Design review of a nanobody against a Devosia oryzisoli DUF6894 domain-containing protein

The target, possibly a single domain of this protein: MHCAAGTGKHAKMPTFYFSIHQADGSISDDLIGSDFGSAQQARDQATQALSEMAMDIRPERGVTRIEIRVRDATGREIARRSAQFDAEDFEVE

The starting nanobody, 114 residues long: QVQLVETGGGLVQPGGSLRLSCTASGFISSIFLLTWYRQAPGKQRELVAVIWSSSGSTNYTDSVRGRFTISRDNTKNMVYLQMNSLKPEDTAVYYCNVNFSSSWGQGTQVTVSS

The predicted pose of the binder on its target:
Amino acid sequence: MHCAAGTGKHAKMPTFYFSIHQADGSISDDLIGSDFGSAQQARDQATQALSEMAMDIRPERGVTRIEIRVRDATGREIARRSAQFDAEDFEVE
Amino acid sequence: QVQLVETGGGLVQPGGSLRLSCTASGFISSIFLLTWYRQAPGKQRELVAVIWSSSGSTNYTDSVRGRFTISRDNTKNMVYLQMNSLKPEDTAVYYCNVNFSSSWGQGTQVTVSS
Repeated sequence: MHCAAGTGKHAKMPTFYFSIHQADGSISDDLIGSDFGSAQQARDQATQALSEMAMDIRPERGVTRIEIRVRDATGREIARRSAQFDAEDFEVE
Repeated sequence: QVQLVETGGGLVQPGGSLRLSCTASGFISSIFLLTWYRQAPGKQRELVAVIWSSSGSTNYTDSVRGRFTISRDNTKNMVYLQMNSLKPEDTAVYYCNVNFSSSWGQGTQVTVSS
């Protein structure tokens, strides 16, 4: 942990905001943000969250897409993680 | 489908404390994010606190920072909100949520009044 260790729990760590685009097309915006020790830690969290979302997808016929976007405190997008599932059934005679 | 049950609300005097609990059950393979929201009469539901399950990273809306603490039981699908130094402005129905899902429980009423 790089933030001012040994001083307060609220030492200045950068804040990152996550936008979650669900499989049903809904979007959840993170208006509070979360503090991480670095941009890379926030990117890693997005990767892990996307992987966990993907495990809960039950793909049916068609295309299913999920995505997480990470922004820094200036609003700049610093990462995007996505997964897409394609499912098609064919007739059996 | 996830089922959410909030408990621990009640009537408390200003300056008092309450601890809310949330149990998640039903189908959900992984929980990566746990949150608390609240909704006061006539207002929109607002995000109050978040905790990321793997990193343990937390954050709070400014009006509760330093007074509320979100926590998770790592061995169960449970999340808590410890609320200290309660103010009348904290009066609301409190809801938990997992993974920013569209599934909501009934909530638990918190009333701060003398």

The modelled site on the target combined helical residues (Gln41, Gln45, Gln48, Ala49, Glu52, Met53, Met55, Asp56), strand residues (Phe18, Ile20, Gln22, Ile68) and loop residues (Asp30, Ile32 through Phe36, Arg58). Numbering ran sequentially along each chain, without an antibody scheme. All structures and binding outcomes were computed rather than measured. Each candidate was made from, and compared with, the best design so far, called the parent.

With p.Ser54Val present in the binder's CDR2, the predicted hold on the target stayed about the same. The edit exchanged a small polar side chain for a branched nonpolar one, but neither version docked reliably enough for contacts to be read. The parent stood.

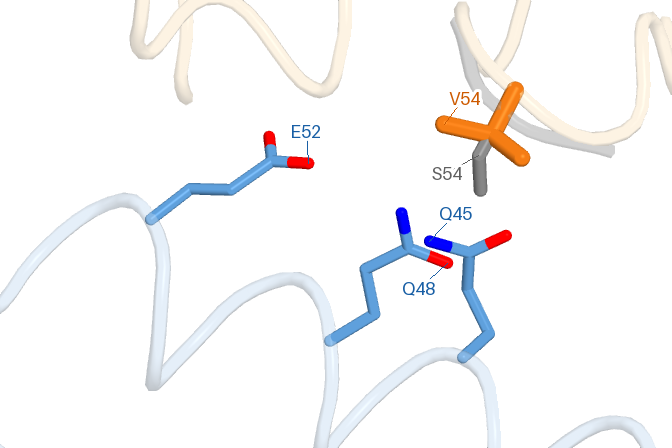
Binder edit p.Ser54Val with target Gln45, Gln48 and Glu52, showing the old side chain in gray, the new in orange and target residues in blue. Each close-up shows one of several predicted models, with close polar atoms joined by dashes; a bond that most other predictions lack is treated as absent in the text.

Under p.Trp52Leu, also in CDR2, predicted binding was worse, and the edit was dropped. The loss of a broad aromatic surface may have mattered, although both poses were too uncertain to confirm that.

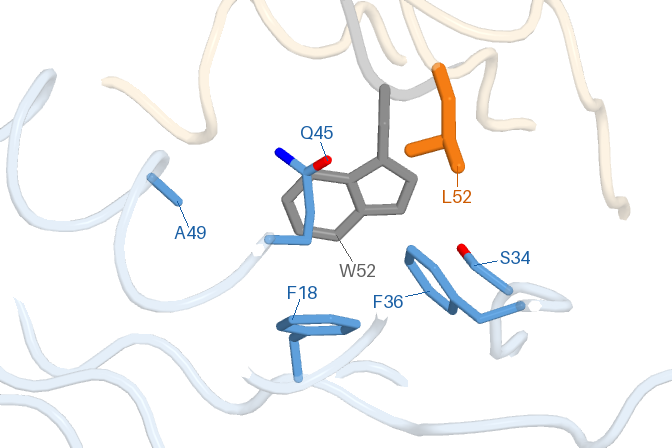
Binder edit p.Trp52Leu with target Phe18, Ser34, Phe36, Gln45 and Ala49.

The CDR1 edit p.Phe27Met left modelled binding essentially as it was. The flexible methionine lay against target Arg58, whereas the parent had no dependable pose. That contact brought no clear advantage, so Phe27 stayed.

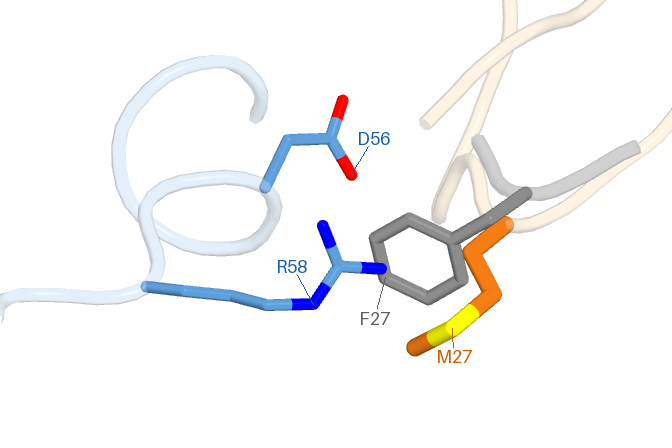
Binder edit p.Phe27Met with target Asp56 and Arg58.

The candidate carrying p.Ile28Thr in CDR1 was a predicted improvement on the parent and replaced it. An uncertain placement gave way to a defined one, with a backbone hydrogen bond between binder Thr28 and target Asp56. A smaller, more polar residue may have suited this acidic neighborhood, though the bond did not establish a role for the threonine hydroxyl.

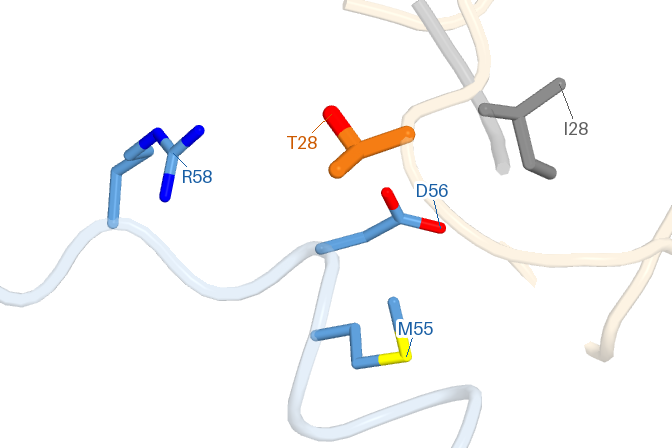
Binder edit p.Ile28Thr with target Met55, Asp56 and Arg58, the old binder overlaid on the new pose.

As for p.Ser55Thr in CDR2, this candidate was predicted to bind better and became the parent, keeping Thr28. Neither serine nor threonine made a consistent target contact, but binder Val50 now rested against target Ile32. The added methyl group may have acted indirectly, by influencing the shape of the loop.

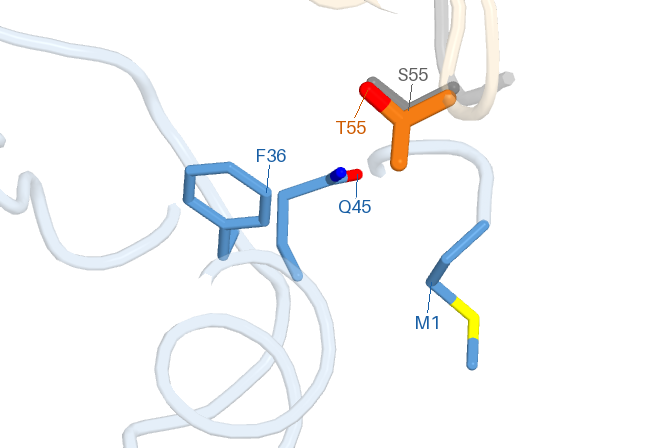
Binder edit p.Ser55Thr with target Met1, Phe36 and Gln45.

Once p.Phe32Leu was present in CDR1, the computed hold loosened. Phenylalanine had touched target Ala49, Glu52 and Met53, and leucine gave up Glu52. The binder also shifted, separating its Val50 from target Ile32 and its Phe100 from target Met53, which suggested that the side chain here helped seat other parts of the interface.

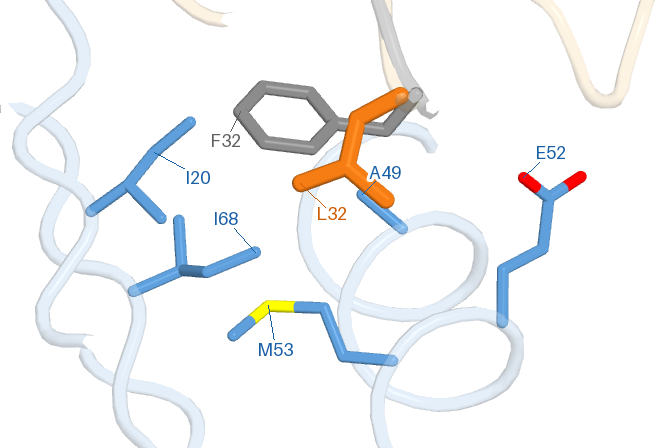
Binder edit p.Phe32Leu with target Ile20, Ala49, Glu52, Met53 and Ile68, the old binder overlaid on the new pose.

Under p.Phe100Leu in CDR3, modelled binding was weaker. Leucine preserved the contact with target Ile20 and the backbone hydrogen bond to Gln22 but no longer met Met53. It was probably too small to bridge strand and helix as the ring had.

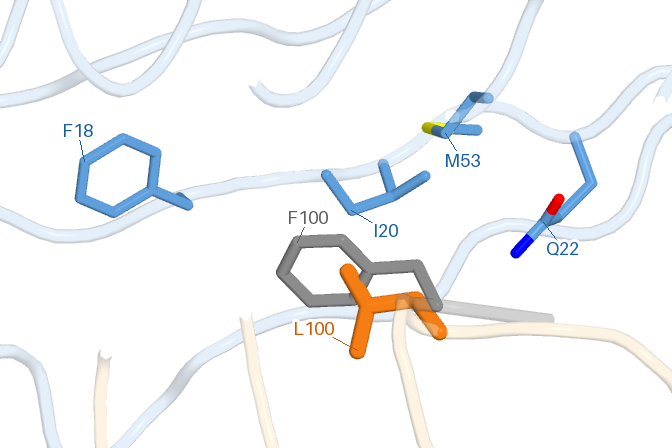
Binder edit p.Phe100Leu with target Phe18, Ile20, Gln22 and Met53.

The CDR1 edit p.Ser29Thr greatly weakened predicted binding. Serine had sat against target Glu52 and made both side-chain and backbone hydrogen bonds with Asp56, while the threonine version could not be placed reliably. Since the hydroxyl remained, the likely difficulty was branching so close to the backbone.

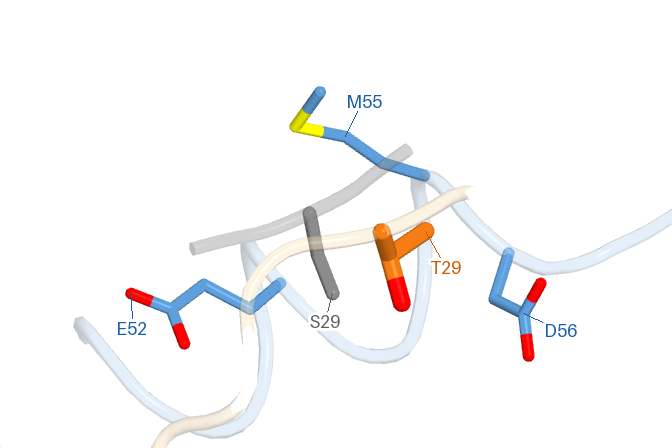
Binder edit p.Ser29Thr with target Glu52, Met55 and Asp56.

Pairing p.Trp52Phe with p.Thr55Ser in CDR2 produced a large predicted regression from the parent, and no trustworthy pose. Binder Trp52 had contacted target Phe18, Ser34, Phe36 and Gln45 and hydrogen-bonded to Ser34, while Thr55 had no regular partner. The previous parent had docked with Ser55, which pointed to the phenylalanine for the lost pose, perhaps because it was smaller and lacked the indole NH.

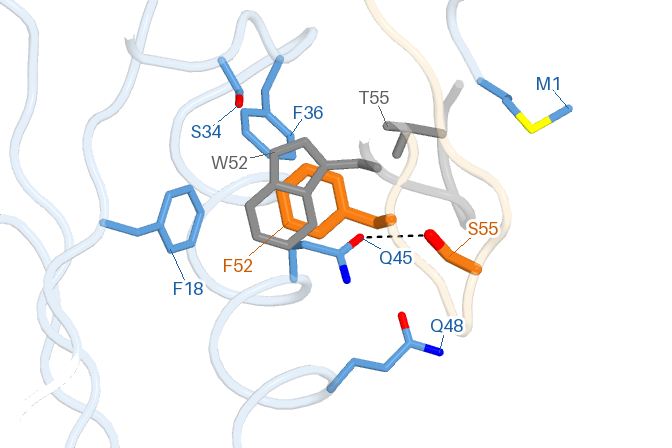
Binder edits p.Trp52Phe and p.Thr55Ser with target Met1, Phe18, Ser34, Phe36, Gln45 and Gln48.

In the case of p.Phe27Arg in CDR1, the candidate was expected to bind less well. Phenylalanine had only grazed target Asp56, and arginine brought a positive charge near target Arg58, where repulsion was plausible. Binder Thr28 and Ser29 lost their backbone bonds to Asp56, and Ser29 left target Glu52. A new hydrogen bond from binder Ser30 to Asp56 and contact between binder Phe100 and target Asp30 did not compensate.

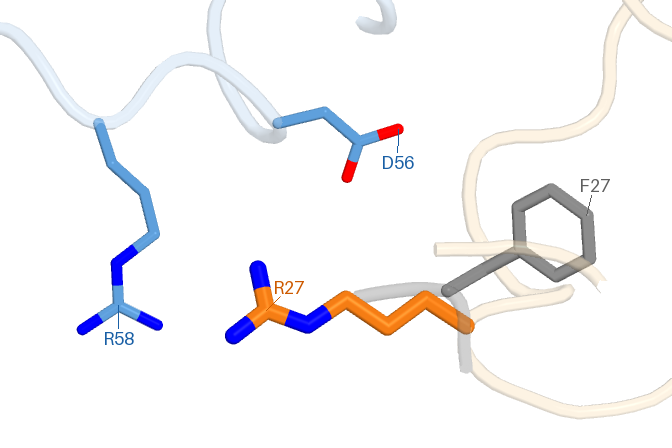
Binder edit p.Phe27Arg with target Asp56 and Arg58.

With p.Trp52Ile in CDR2, the predicted hold loosened sharply and no reliable pose remained. Isoleucine presumably could not cover the target surface around Phe18 and Phe36, and its side chain offered no hydrogen bond to Ser34. Hydrophobicity alone appeared insufficient here.

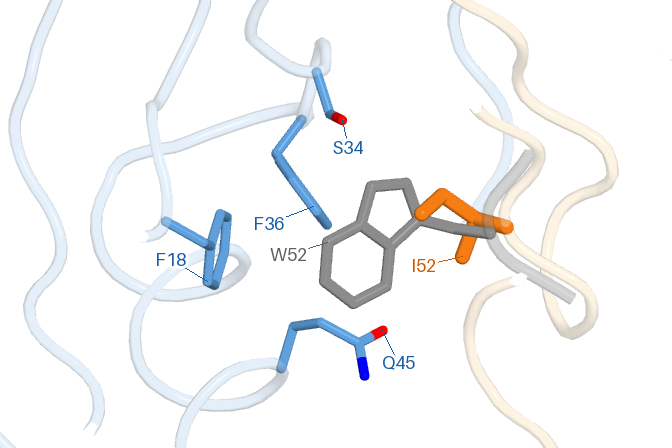
Binder edit p.Trp52Ile with target Phe18, Ser34, Phe36 and Gln45, the candidate overlaid on the parent's pose.

Under p.Ser29Gly in CDR1, computed binding was largely unaffected, and the parent was retained. Glycine kept the backbone bond to target Asp56 but gave up the side-chain bond and the Glu52 contact. Binder Thr28 gained a contact with target Met55, possibly offsetting those losses.

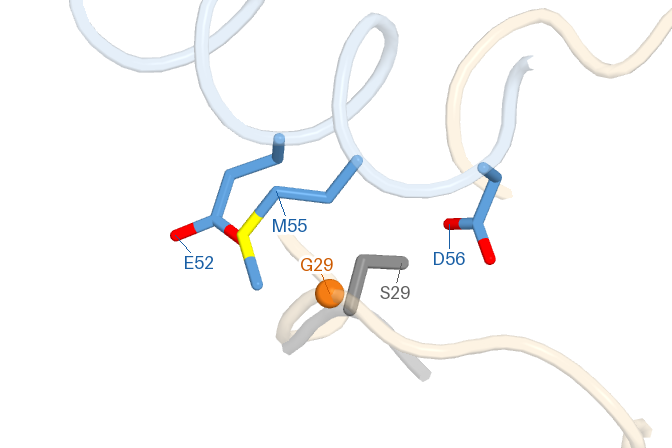
Binder edit p.Ser29Gly with target Glu52, Met55 and Asp56.

The combination of p.Ser29Arg in CDR1 and p.Thr55Val in CDR2 weakened predicted binding. Arginine lay along target Glu52, Met55 and Asp56 without serine's hydrogen bonds, and binder Thr28 also lost its backbone bond to Asp56. Valine, unlike threonine in the parent, reached target Phe36 and Gln41. The missing bonds may have outweighed the extra packing, but neither edit was tested alone.

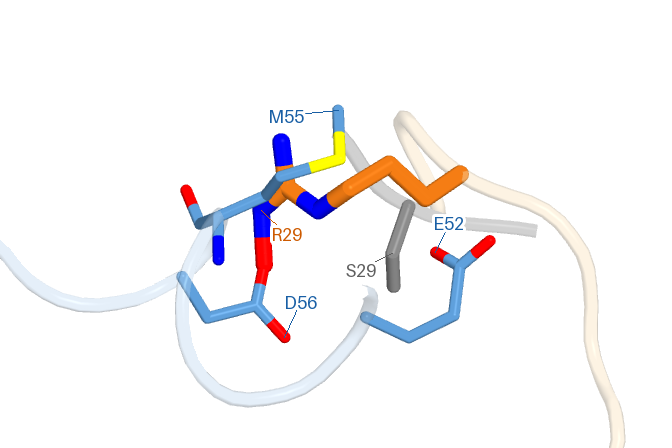
Binder edit p.Ser29Arg with target Glu52, Met55 and Asp56.

The candidate with p.Phe100Asp in CDR3 was a modelled step back from the parent. Aspartate abandoned target Ile20, Met53 and Gln22 to touch and hydrogen-bond with target Ser28. Binder Ser30, Asn99 and Ser102 picked up target Glu52, Gln22 and Asp24, respectively, while Thr28 and Ser29 lost hydrogen bonds to Asp56 and Ser29 left Glu52. These mostly polar gains seemed a poor exchange for the ring's hydrophobic packing.

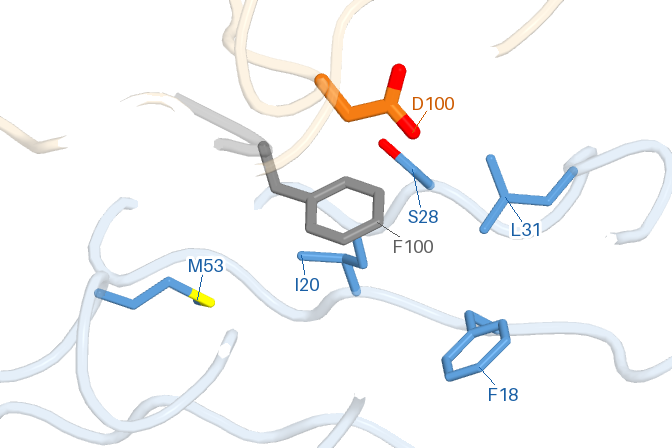
Binder edit p.Phe100Asp with target Phe18, Ile20, Ser28, Leu31 and Met53.

As for p.Ser102Asp in CDR3, the candidate was predicted to bind far worse and had no convincing placement. Serine had merely brushed target Gln22, so its contacts did not explain the size of the drop. Adding negative charge near an acidic target was one possible cause.

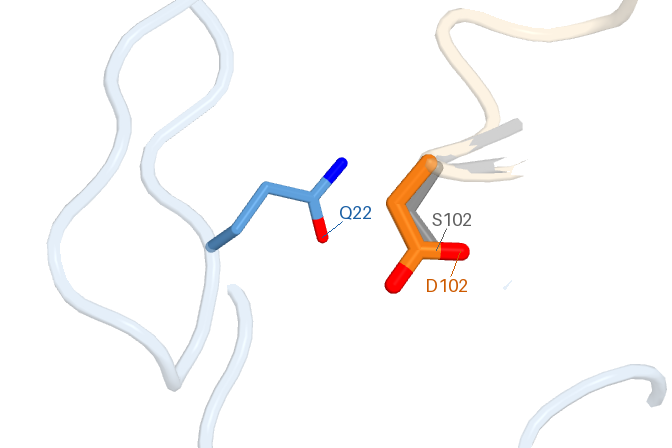
Binder edit p.Ser102Asp with target Gln22, the candidate overlaid on the parent's pose.

With both p.Phe32Tyr in CDR1 and p.Ser54Phe in CDR2 present, the modelled hold loosened. Tyrosine kept target Ala49 and Glu52 but lost Met53, and Phe54 traded serine's hydrogen bond to target Gln45 for glancing contact with Gln45 and Gln48. Binder Phe100 also lost Met53, and Ser29 its backbone bond to Asp56. Either edit, or both, could have been responsible.

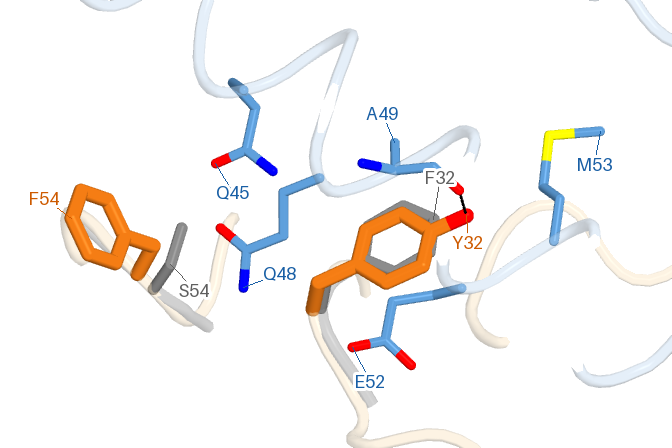
Binder edits p.Phe32Tyr and p.Ser54Phe with target Gln45, Gln48, Ala49, Glu52 and Met53.

Under p.Phe32Ile in CDR1 together with p.Phe100Tyr in CDR3, predicted binding was far better, and both edits were kept. Binder Ile32 retained target Ala49 and Glu52 and exchanged Met53 for Gln48. Tyr100 preserved the packing against target Ile20 and Met53 and the backbone bond to Gln22, and added Ala49 and Ile68. Binder Asn99 now touched Glu52, and Ser29 switched from packing against Glu52 to hydrogen-bonding with it, although the backbone bonds from Thr28 and Ser29 to Asp56 disappeared. The smaller residue at position 32 may have made room for tyrosine, but the contributions could not be separated.

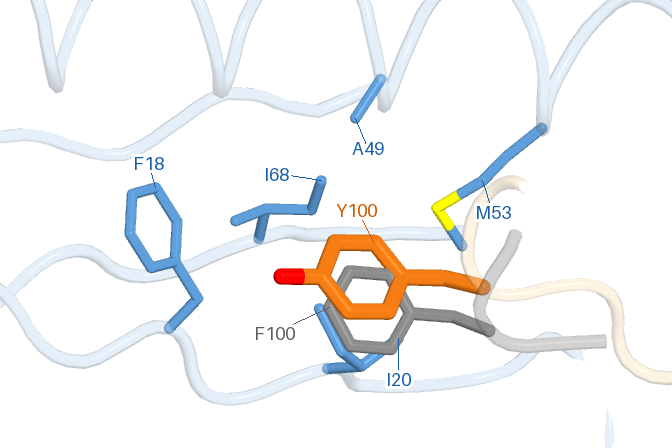
Binder edit p.Phe100Tyr with target Phe18, Ile20, Ala49, Met53 and Ile68.

That candidate was the best overall, carrying p.Ile28Thr, p.Phe32Ile, p.Ser55Thr and p.Phe100Tyr. Its interface was modelled with confidence, and its predicted binding was far better than that of the starting design.

Its sequence: QVQLVETGGGLVQPGGSLRLSCTASGFTSSIILLTWYRQAPGKQRELVAVIWSSTGSTNYTDSVRGRFTISRDNTKNMVYLQMNSLKPEDTAVYYCNVNYSSSWGQGTQVTVSS

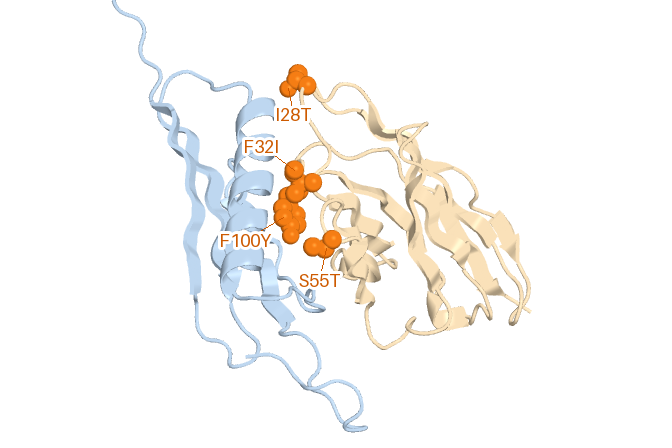
The whole final complex, with the target in pale blue, the binder in pale orange and side chains that differ from the start as orange spheres.

The predictions favored a binder built around aromatic anchors at positions 52 and 100. Trp52 covered target Phe18, Phe36 and Gln45 and bonded to Ser34, and every candidate that replaced it fared worse. Position 100 called for a ring spanning target Ile20 and Met53, and did best as tyrosine paired with binder Ile32 against the helix. Threonine was preferred at 28 and 55, the latter ending up against target Phe36, while position 29 accepted serine or glycine. Around this core, binder Ser54 bonded to target Gln45, Ser57 to the backbone of target Asp35, and Asn59 to that of target Ile32 and Gly33. Framework Val2 and Leu47 met target Asp56 and Ile32, respectively, although they, like Ser57, Asn59 and Asn99, were never varied.

The predictions argued against smaller residues at binder position 52, leucine at 32 or 100, threonine at 29, arginine at 27 near target Arg58, and aspartate at 100 or 102. Arginine at 29, tyrosine at 32, phenylalanine at 54 and valine at 55 lost ground only in paired edits, so the case against each remained less certain.